Q: What chemical problem does this site on the anti-sigma factor antagonist from Desulfovibrionaceae pose?

A: Its helices mix oily side chains with charged and polar ones, so a binder must cover hydrophobic surface without stranding groups that prefer water. All structures and binding effects here are predictions from computer-built interfaces, not measurements.

Q: The target is: MELIVTTTGPVTVLKIDGRLDSGSSKELEDKVMGVVTGGATKVVMDFGGVDYINSSGLRVLLMAFQHLKRGGGMLHLCDIKDYMREVFEISGYNELFPIFPDQAQAVAGFKG

The starting design, a 64-residue minibinder, is: QTLARILLNPDFDDKDFDKQFYSVVKRRAKRFFKKRAKSNDPNDKAVRQVLDFMDDMKKEIAKR

Computed backbone of the complex, before any changes:
Amino acid sequence: MELIVTTTGPVTVLKIDGRLDSGSSKELEDKVMGVVTGGATKVVMDFGGVDYINSSGLRVLLMAFQHLKRGGGMLHLCDIKDYMREVFEISGYNELFPIFPDQAQAVAGFKG
Amino acid sequence: QTLARILLNPDFDDKDFDKQFYSVVKRRAKRFFKKRAKSNDPNDKAVRQVLDFMDDMKKEIAKR
Repeated sequence: MELIVTTTGPVTVLKIDGRLDSGSSKELEDKVMGVVTGGATKVVMDFGGVDYINSSGLRVLLMAFQHLKRGGGMLHLCDIKDYMREVFEISGYNELFPIFPDQAQAVAGFKG
Repeated sequence: QTLARILLNPDFDDKDFDKQFYSVVKRRAKRFFKKRAKSNDPNDKAVRQVLDFMDDMKKEIAKR
């Protein structure tokens, strides 16, 4: 799993590439929690390179969201492959997180 | 709405979360498979992803 962190204005973007299993989800958790405890309040996660996610990976997103909400922030998701969306739907995450087609739209979603 | 309440409940400990989350996922997955059975497409990537996800969840719960 590879993770790239960039900043676009007030928005922090995490692009995830590879598989989110129990081991790599720990790596994601450490990075994401470092970002949100460091003060980030508007976070985008880009799943364009993600071809597998298990329950550990989904739990990281929930932990990040809970922390962001306490700080008045929000988590936006983007670029989820069509076949991967079904995993988000059966988990209910499509009802919890705004999902956008790409990073640009996910970033623009914070203006609204 | 019920699922959001489970996912956002800050009072869940890890073992209660896993059990309740699996129950919700199992119910929603059954509905997904019922709808997809009508398509009769054995190479449906979405079906394979959901099957792999469910199998992984069962293994993770059995370990803990």

What does the first round, L3H/D56K, do?

A: Predicted binding is weaker. The binder's Leu3 rests on the target's Ser91 and Gly92, whereas histidine finds no lasting partner. Lys56 trades aspartate's hydrogen bond to target Asn54 for packing on Tyr52. Either mutation could be responsible.

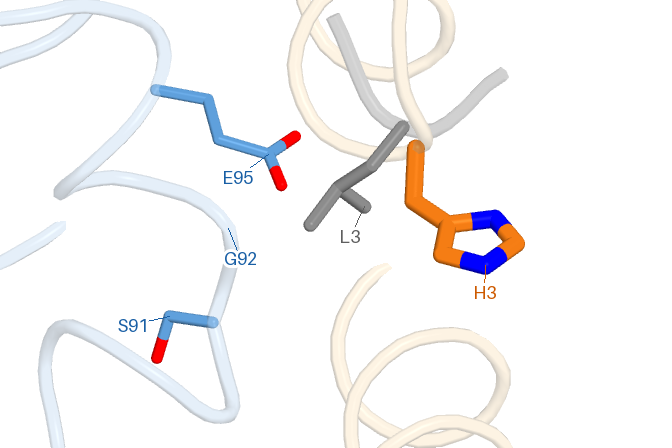
L3H near target Ser91, Gly92 and Glu95, with the old side chain gray, the new orange and the target blue. These views use one predicted model apiece and draw its polar contacts as dashes; only those that persist from model to model count as bonds in the text.

Q: What about Q49Y/F53H?

A: The predicted effect is strongly negative, with no reliable pose. The parent's Phe53 spans target Asn54, Ser55, Leu58, Val87 and Ile90. Polar histidine may suit that partly oily patch poorly, or Tyr49 may crowd target Tyr83 and Met84.

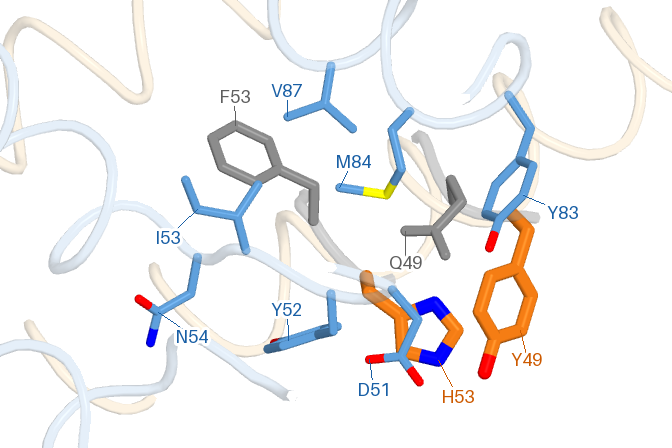
Q49Y/F53H overlaid on the parent's pose, near target Asn54, Tyr83, Met84 and Val87.

Q: And L7M?

A: Predicted affinity is essentially unchanged, so the parent stays. Methionine keeps leucine's contact with target Leu62, reaches Leu96 and makes a backbone hydrogen bond to Gln66. Extra contacts need not pay.

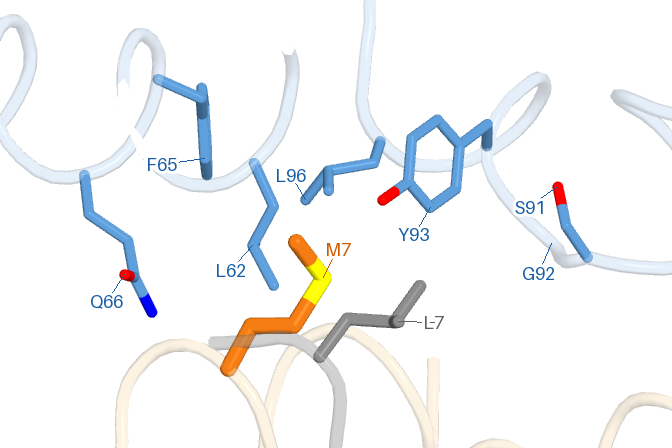
L7M beside target Leu62, Gln66 and Leu96.

Q: How does Q49A fare?

A: It is expected to enhance affinity, and becomes the parent. Glutamine hydrogen-bonds to the target's Asp51 backbone and packs on Tyr83 and Met84; alanine only grazes that area. However, binder Phe21 gains target Tyr93 and Phe53 gains Ser91, suggesting that a small, helix-friendly residue lets the others settle.

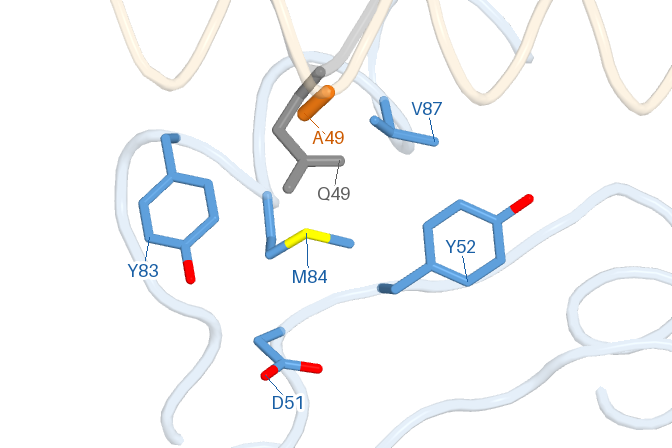
Q49A near target Asp51, Tyr83, Met84 and Val87.

Q: What happens with F17Y/V50S?

A: The pair is predicted to destabilize the complex severely, leaving no dependable pose. In the parent, Phe17 lies on target Arg59 and Leu62, and Val50 on Glu86 and Ile90. Both mutations put hydroxyls into packed positions, where shedding water is probably costly.

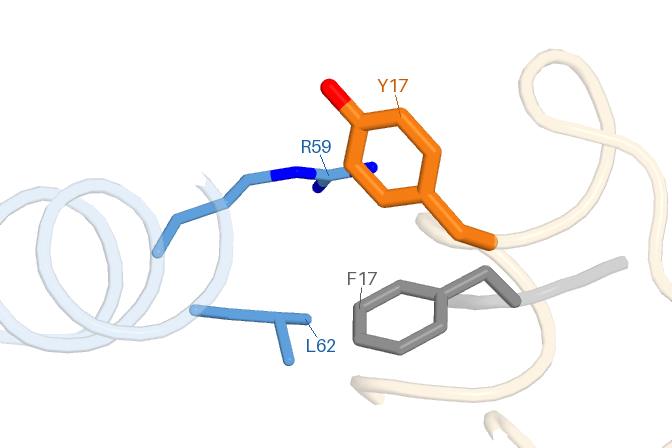
F17Y overlaid on the parent's pose, beside target Arg59 and Leu62.

Q: And V25T/D56S?

A: The predicted effect is neutral, and neither is kept. Threonine, shaped like valine but more polar, loosens the contact with target Ile90. Ser56 still touches target Asn54 without aspartate's hydrogen bond, so that bond looks dispensable here.

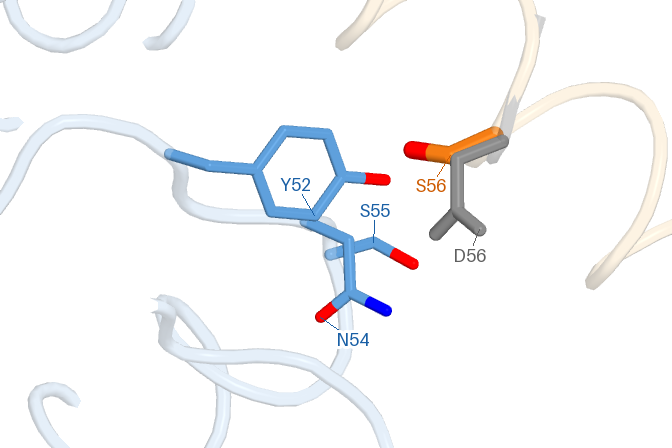
D56S near target Tyr52, Asn54 and Ser55.

Q: What does L8F/A49P do?

A: It is expected to reduce affinity. Phe8 keeps target Phe65 but exchanges Leu96 for Gln66 and Lys69. Pro49 makes the same faint contacts as alanine, but proline lacks the backbone NH a helix needs, which may contribute.

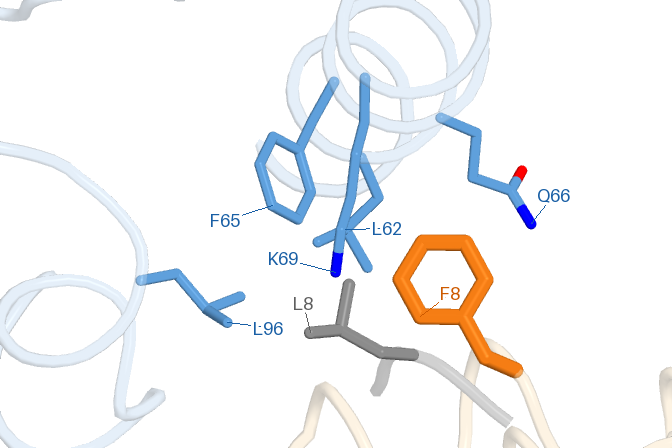
L8F among target Phe65, Gln66, Lys69 and Leu96.

Q: What about F21L/D56I?

A: Predicted binding hardly moves, so the parent stands. Leu21 keeps target Ser91 but loses Tyr93, and Ile56 merely brushes Tyr52 and Asn54. A new hydrogen bond from binder Asp18 to target Ser55 may help compensate.

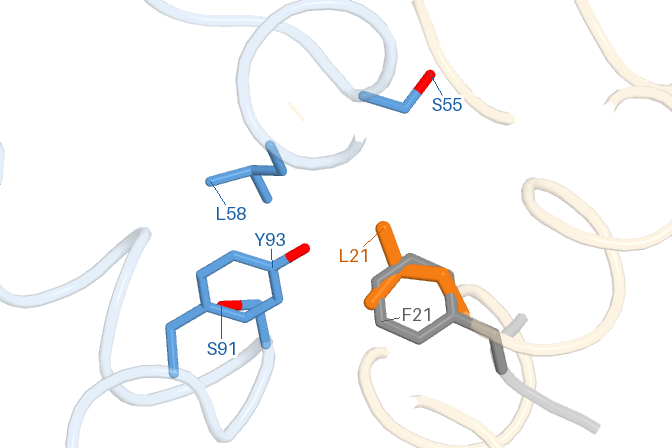
F21L near target Ser55, Ser91 and Tyr93.

Q: And F32Y/A49I?

A: This is predicted to weaken binding. Tyr32 adds target Ile90 to its Glu86 contact, and Ile49 packs more closely than alanine on Met84 and Val87. Yet binder Arg36 and Ala46 both lose target Glu86, so the added bulk may displace neighbours.

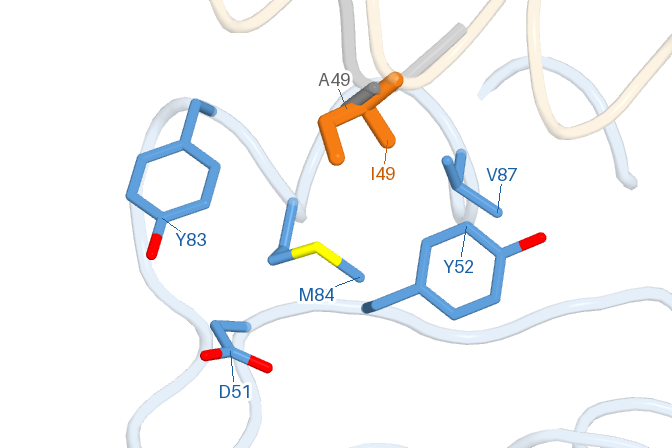
A49I beside target Tyr83, Met84 and Val87.

Q: How does L3T/D18Q fare?

A: Predicted binding is stronger, and both mutations join the parent. Thr3 keeps target Gly92 but releases Ser91, while Gln18 gives up aspartate's salt bridge to Arg59. Elsewhere, binder Phe12 gains target Leu62 and Asp56 hydrogen-bonds to Ser55. The benefit may be indirect, and neither mutation can claim it alone.

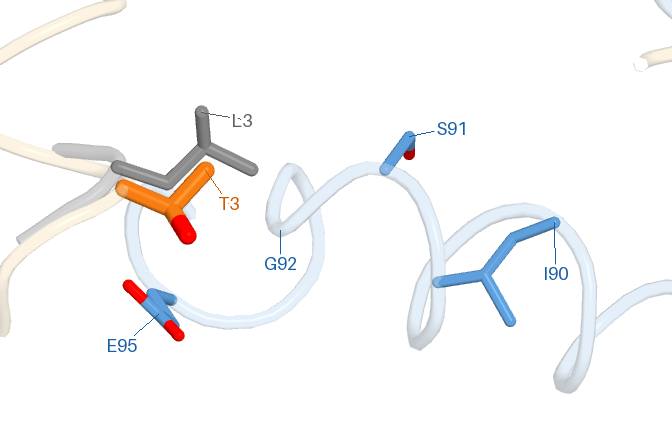
L3T near target Ser91 and Gly92.

Q: What about L7F/R36S?

A: The pair is expected to reduce affinity sharply, and no convincing pose emerges. The parent's Leu7 sits against target Tyr93 and Leu96, where a rigid ring may not fit. Arg36 only skims target Glu86, though serine could also weaken the binder's helix.

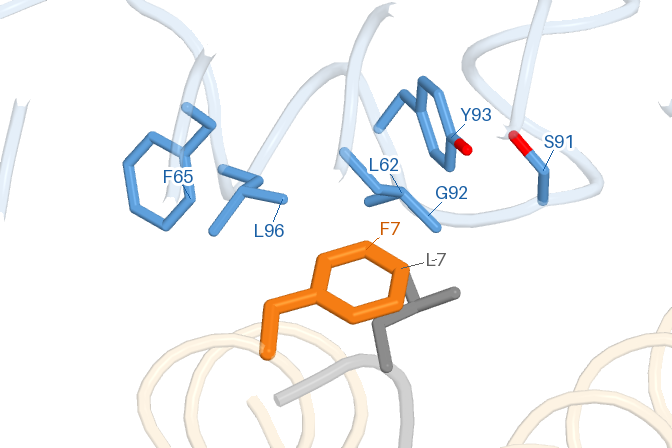
L7F near target Leu62, Tyr93 and Leu96.

Q: And V25S?

A: The predicted effect is negative. Valine packs on target Ile90, while serine scarcely reaches it or Ser91. Since threonine is tolerated alongside D56S, a branched side chain's bulk seems to matter here.

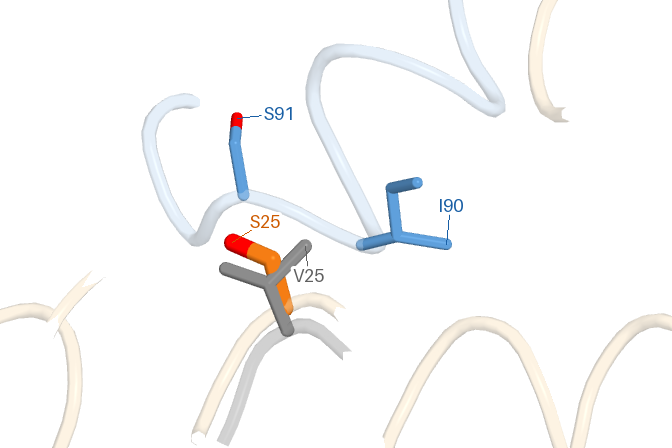
V25S beside target Ile90 and Ser91.

Q: What does K45Y do?

A: It is predicted to destabilize the complex greatly, with no trustworthy pose. Lysine packs on target Tyr83. Its flexibility or charge may matter, but that contact does not explain so large a loss.

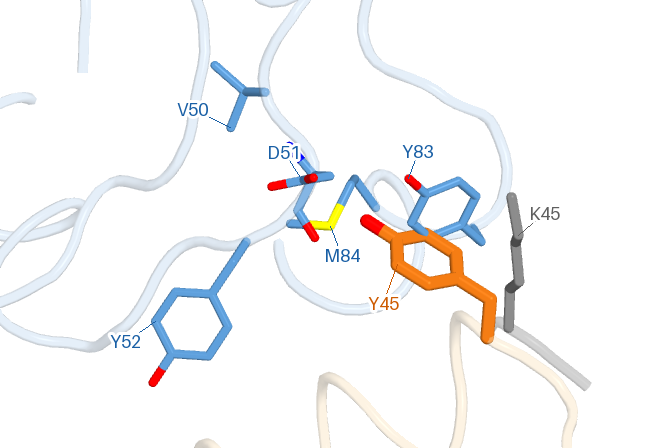
K45Y overlaid on the parent's pose, near target Asp51, Tyr83 and Met84.

Q: And R28Y?

A: Predicted binding is weaker. Arginine packs on target Ile90, hydrogen-bonds to the Glu89 backbone and forms a salt bridge with Glu95. Tyrosine covers Ile90 and Gly92 and hydrogen-bonds to Glu95, but apparently cannot replace the charge pairing and backbone bond.

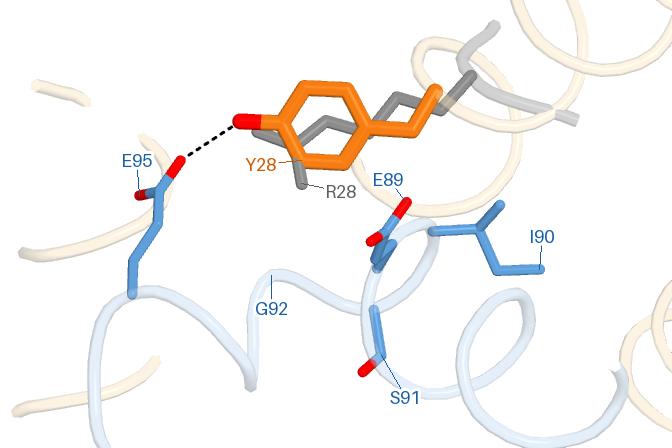
R28Y among target Glu89, Ile90, Gly92 and Glu95.

Q: What happens with F53L/D56Y?

A: The predicted effect is heavily negative. Leu53 retains target Asn54, Ser55 and Leu58 but loses the ring's contacts with Val87 and Ser91. Tyr56 trades hydrogen bonds with target Asn54 and Ser55 for one with Ser22. Earlier tolerance at position 56 points toward the lost phenylalanine, without isolating it.

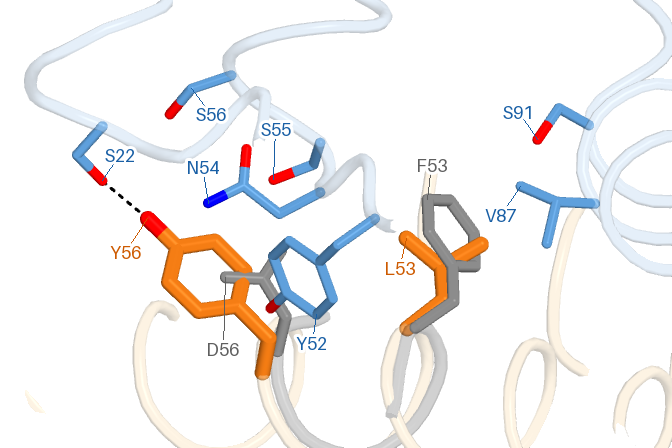
F53L/D56Y near target Ser22, Asn54, Ser55, Val87 and Ser91.

Q: How about L7M/L8I?

A: It is predicted to weaken binding. Met7 keeps target Tyr93 and Leu96 and adds Leu62, but Ile8 loses leucine's hold on Phe65 and Leu96. L7M alone is neutral in an earlier parent, so isoleucine's different branching is the likelier cause.

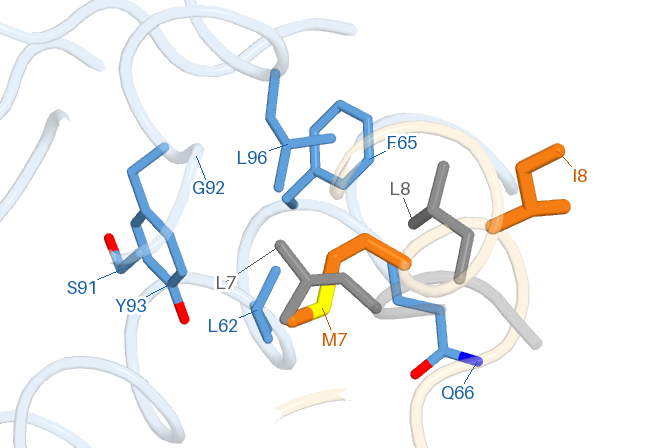
L7M/L8I beside target Leu62, Phe65, Tyr93 and Leu96.

Q: And A4Y/F32V?

A: Predicted binding is much weaker, and the binder shifts position. Ala4 barely meets target Glu95 and Leu96; tyrosine packs on Gly92 and Glu95 and hydrogen-bonds to the Ser91 backbone. Val32 contacts target Ile90 instead of Glu86. Binder Thr3, Leu7 and Phe12 each lose a partner, perhaps because the new ring pries them away.

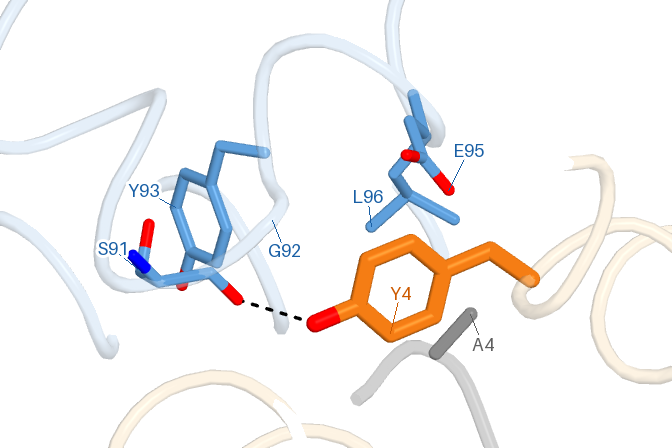
A4Y near target Ser91, Gly92, Glu95 and Leu96.

Q: What does L7N/R28E do?

A: It is expected to reduce affinity drastically, and no credible pose remains. Asparagine replaces the oily contact with target Tyr93 and Leu96, while glutamate puts a negative charge where arginine pairs with Glu95. Both are plausible causes.

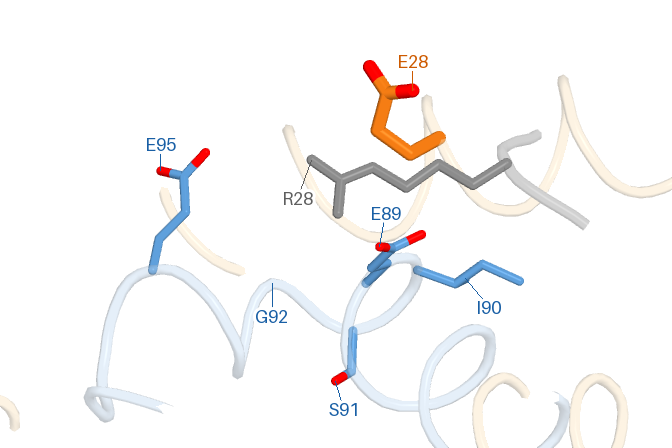
R28E near target Glu89, Ile90 and Glu95.

Q: And T3I/F21W?

A: The pair is predicted to stabilize the complex and is carried forward. Ile3 touches target Gly92, as threonine does. The parent's Phe21 packs on target Ser91, whereas tryptophan also covers Ser55 and Tyr93 and hydrogen-bonds to the Ser91 backbone. Its larger ring and NH donor offer a likely explanation, though the mutations are not separated.

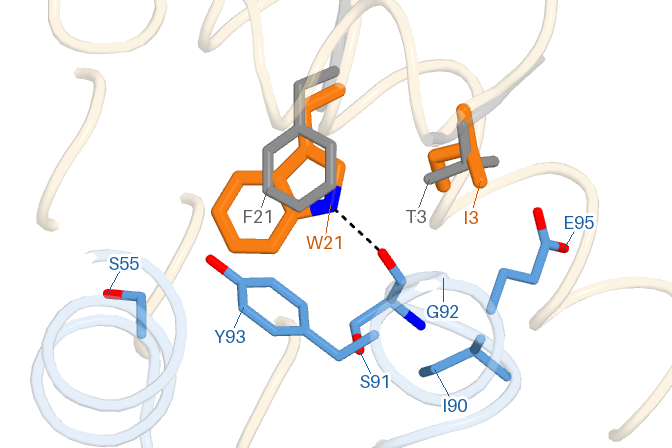
T3I/F21W among target Ser55, Ser91, Gly92 and Tyr93.

Q: Which design is best overall?

A: That one, which carries L3I/D18Q/F21W/Q49A and has far stronger predicted binding than the start: QTIARILLNPDFDDKDFQKQWYSVVKRRAKRFFKKRAKSNDPNDKAVRAVLDFMDDMKKEIAKR

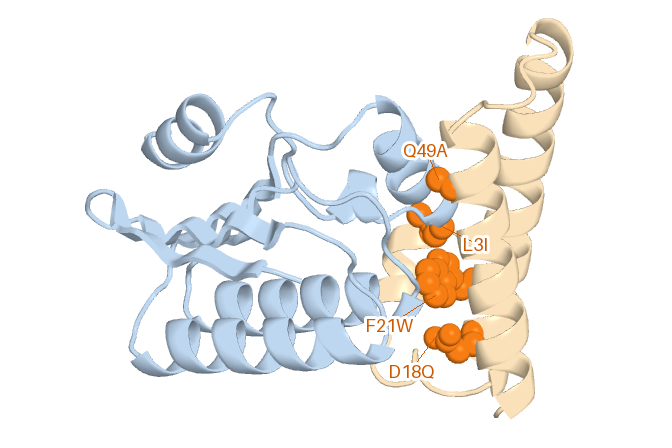
The final complex, with the target pale blue, the binder pale orange and side chains that differ from the start as orange spheres.

Q: So what does this target want from a binder?

A: The predictions favor an aromatic centre, with binder Phe53 over target Leu58 and Val87, and Trp21 against Ser91 and Tyr93. Around it, binder Leu7 and Leu8 cover target Phe65, Tyr93 and Leu96, while Val25 and Val50 cover Ile90. At the edges, they favor binder Arg28 paired with target Glu95, Lys45 against Tyr83, and a small alanine at position 49. Binder position 56 is more forgiving, and Asp18's salt bridge appears expendable.

They disfavor serine at binder position 25, tyrosine at 28 or 45 and, less certainly because those mutations come in pairs, polar groups in the oily contacts, bulk at 4 or 49, and smaller residues at 53.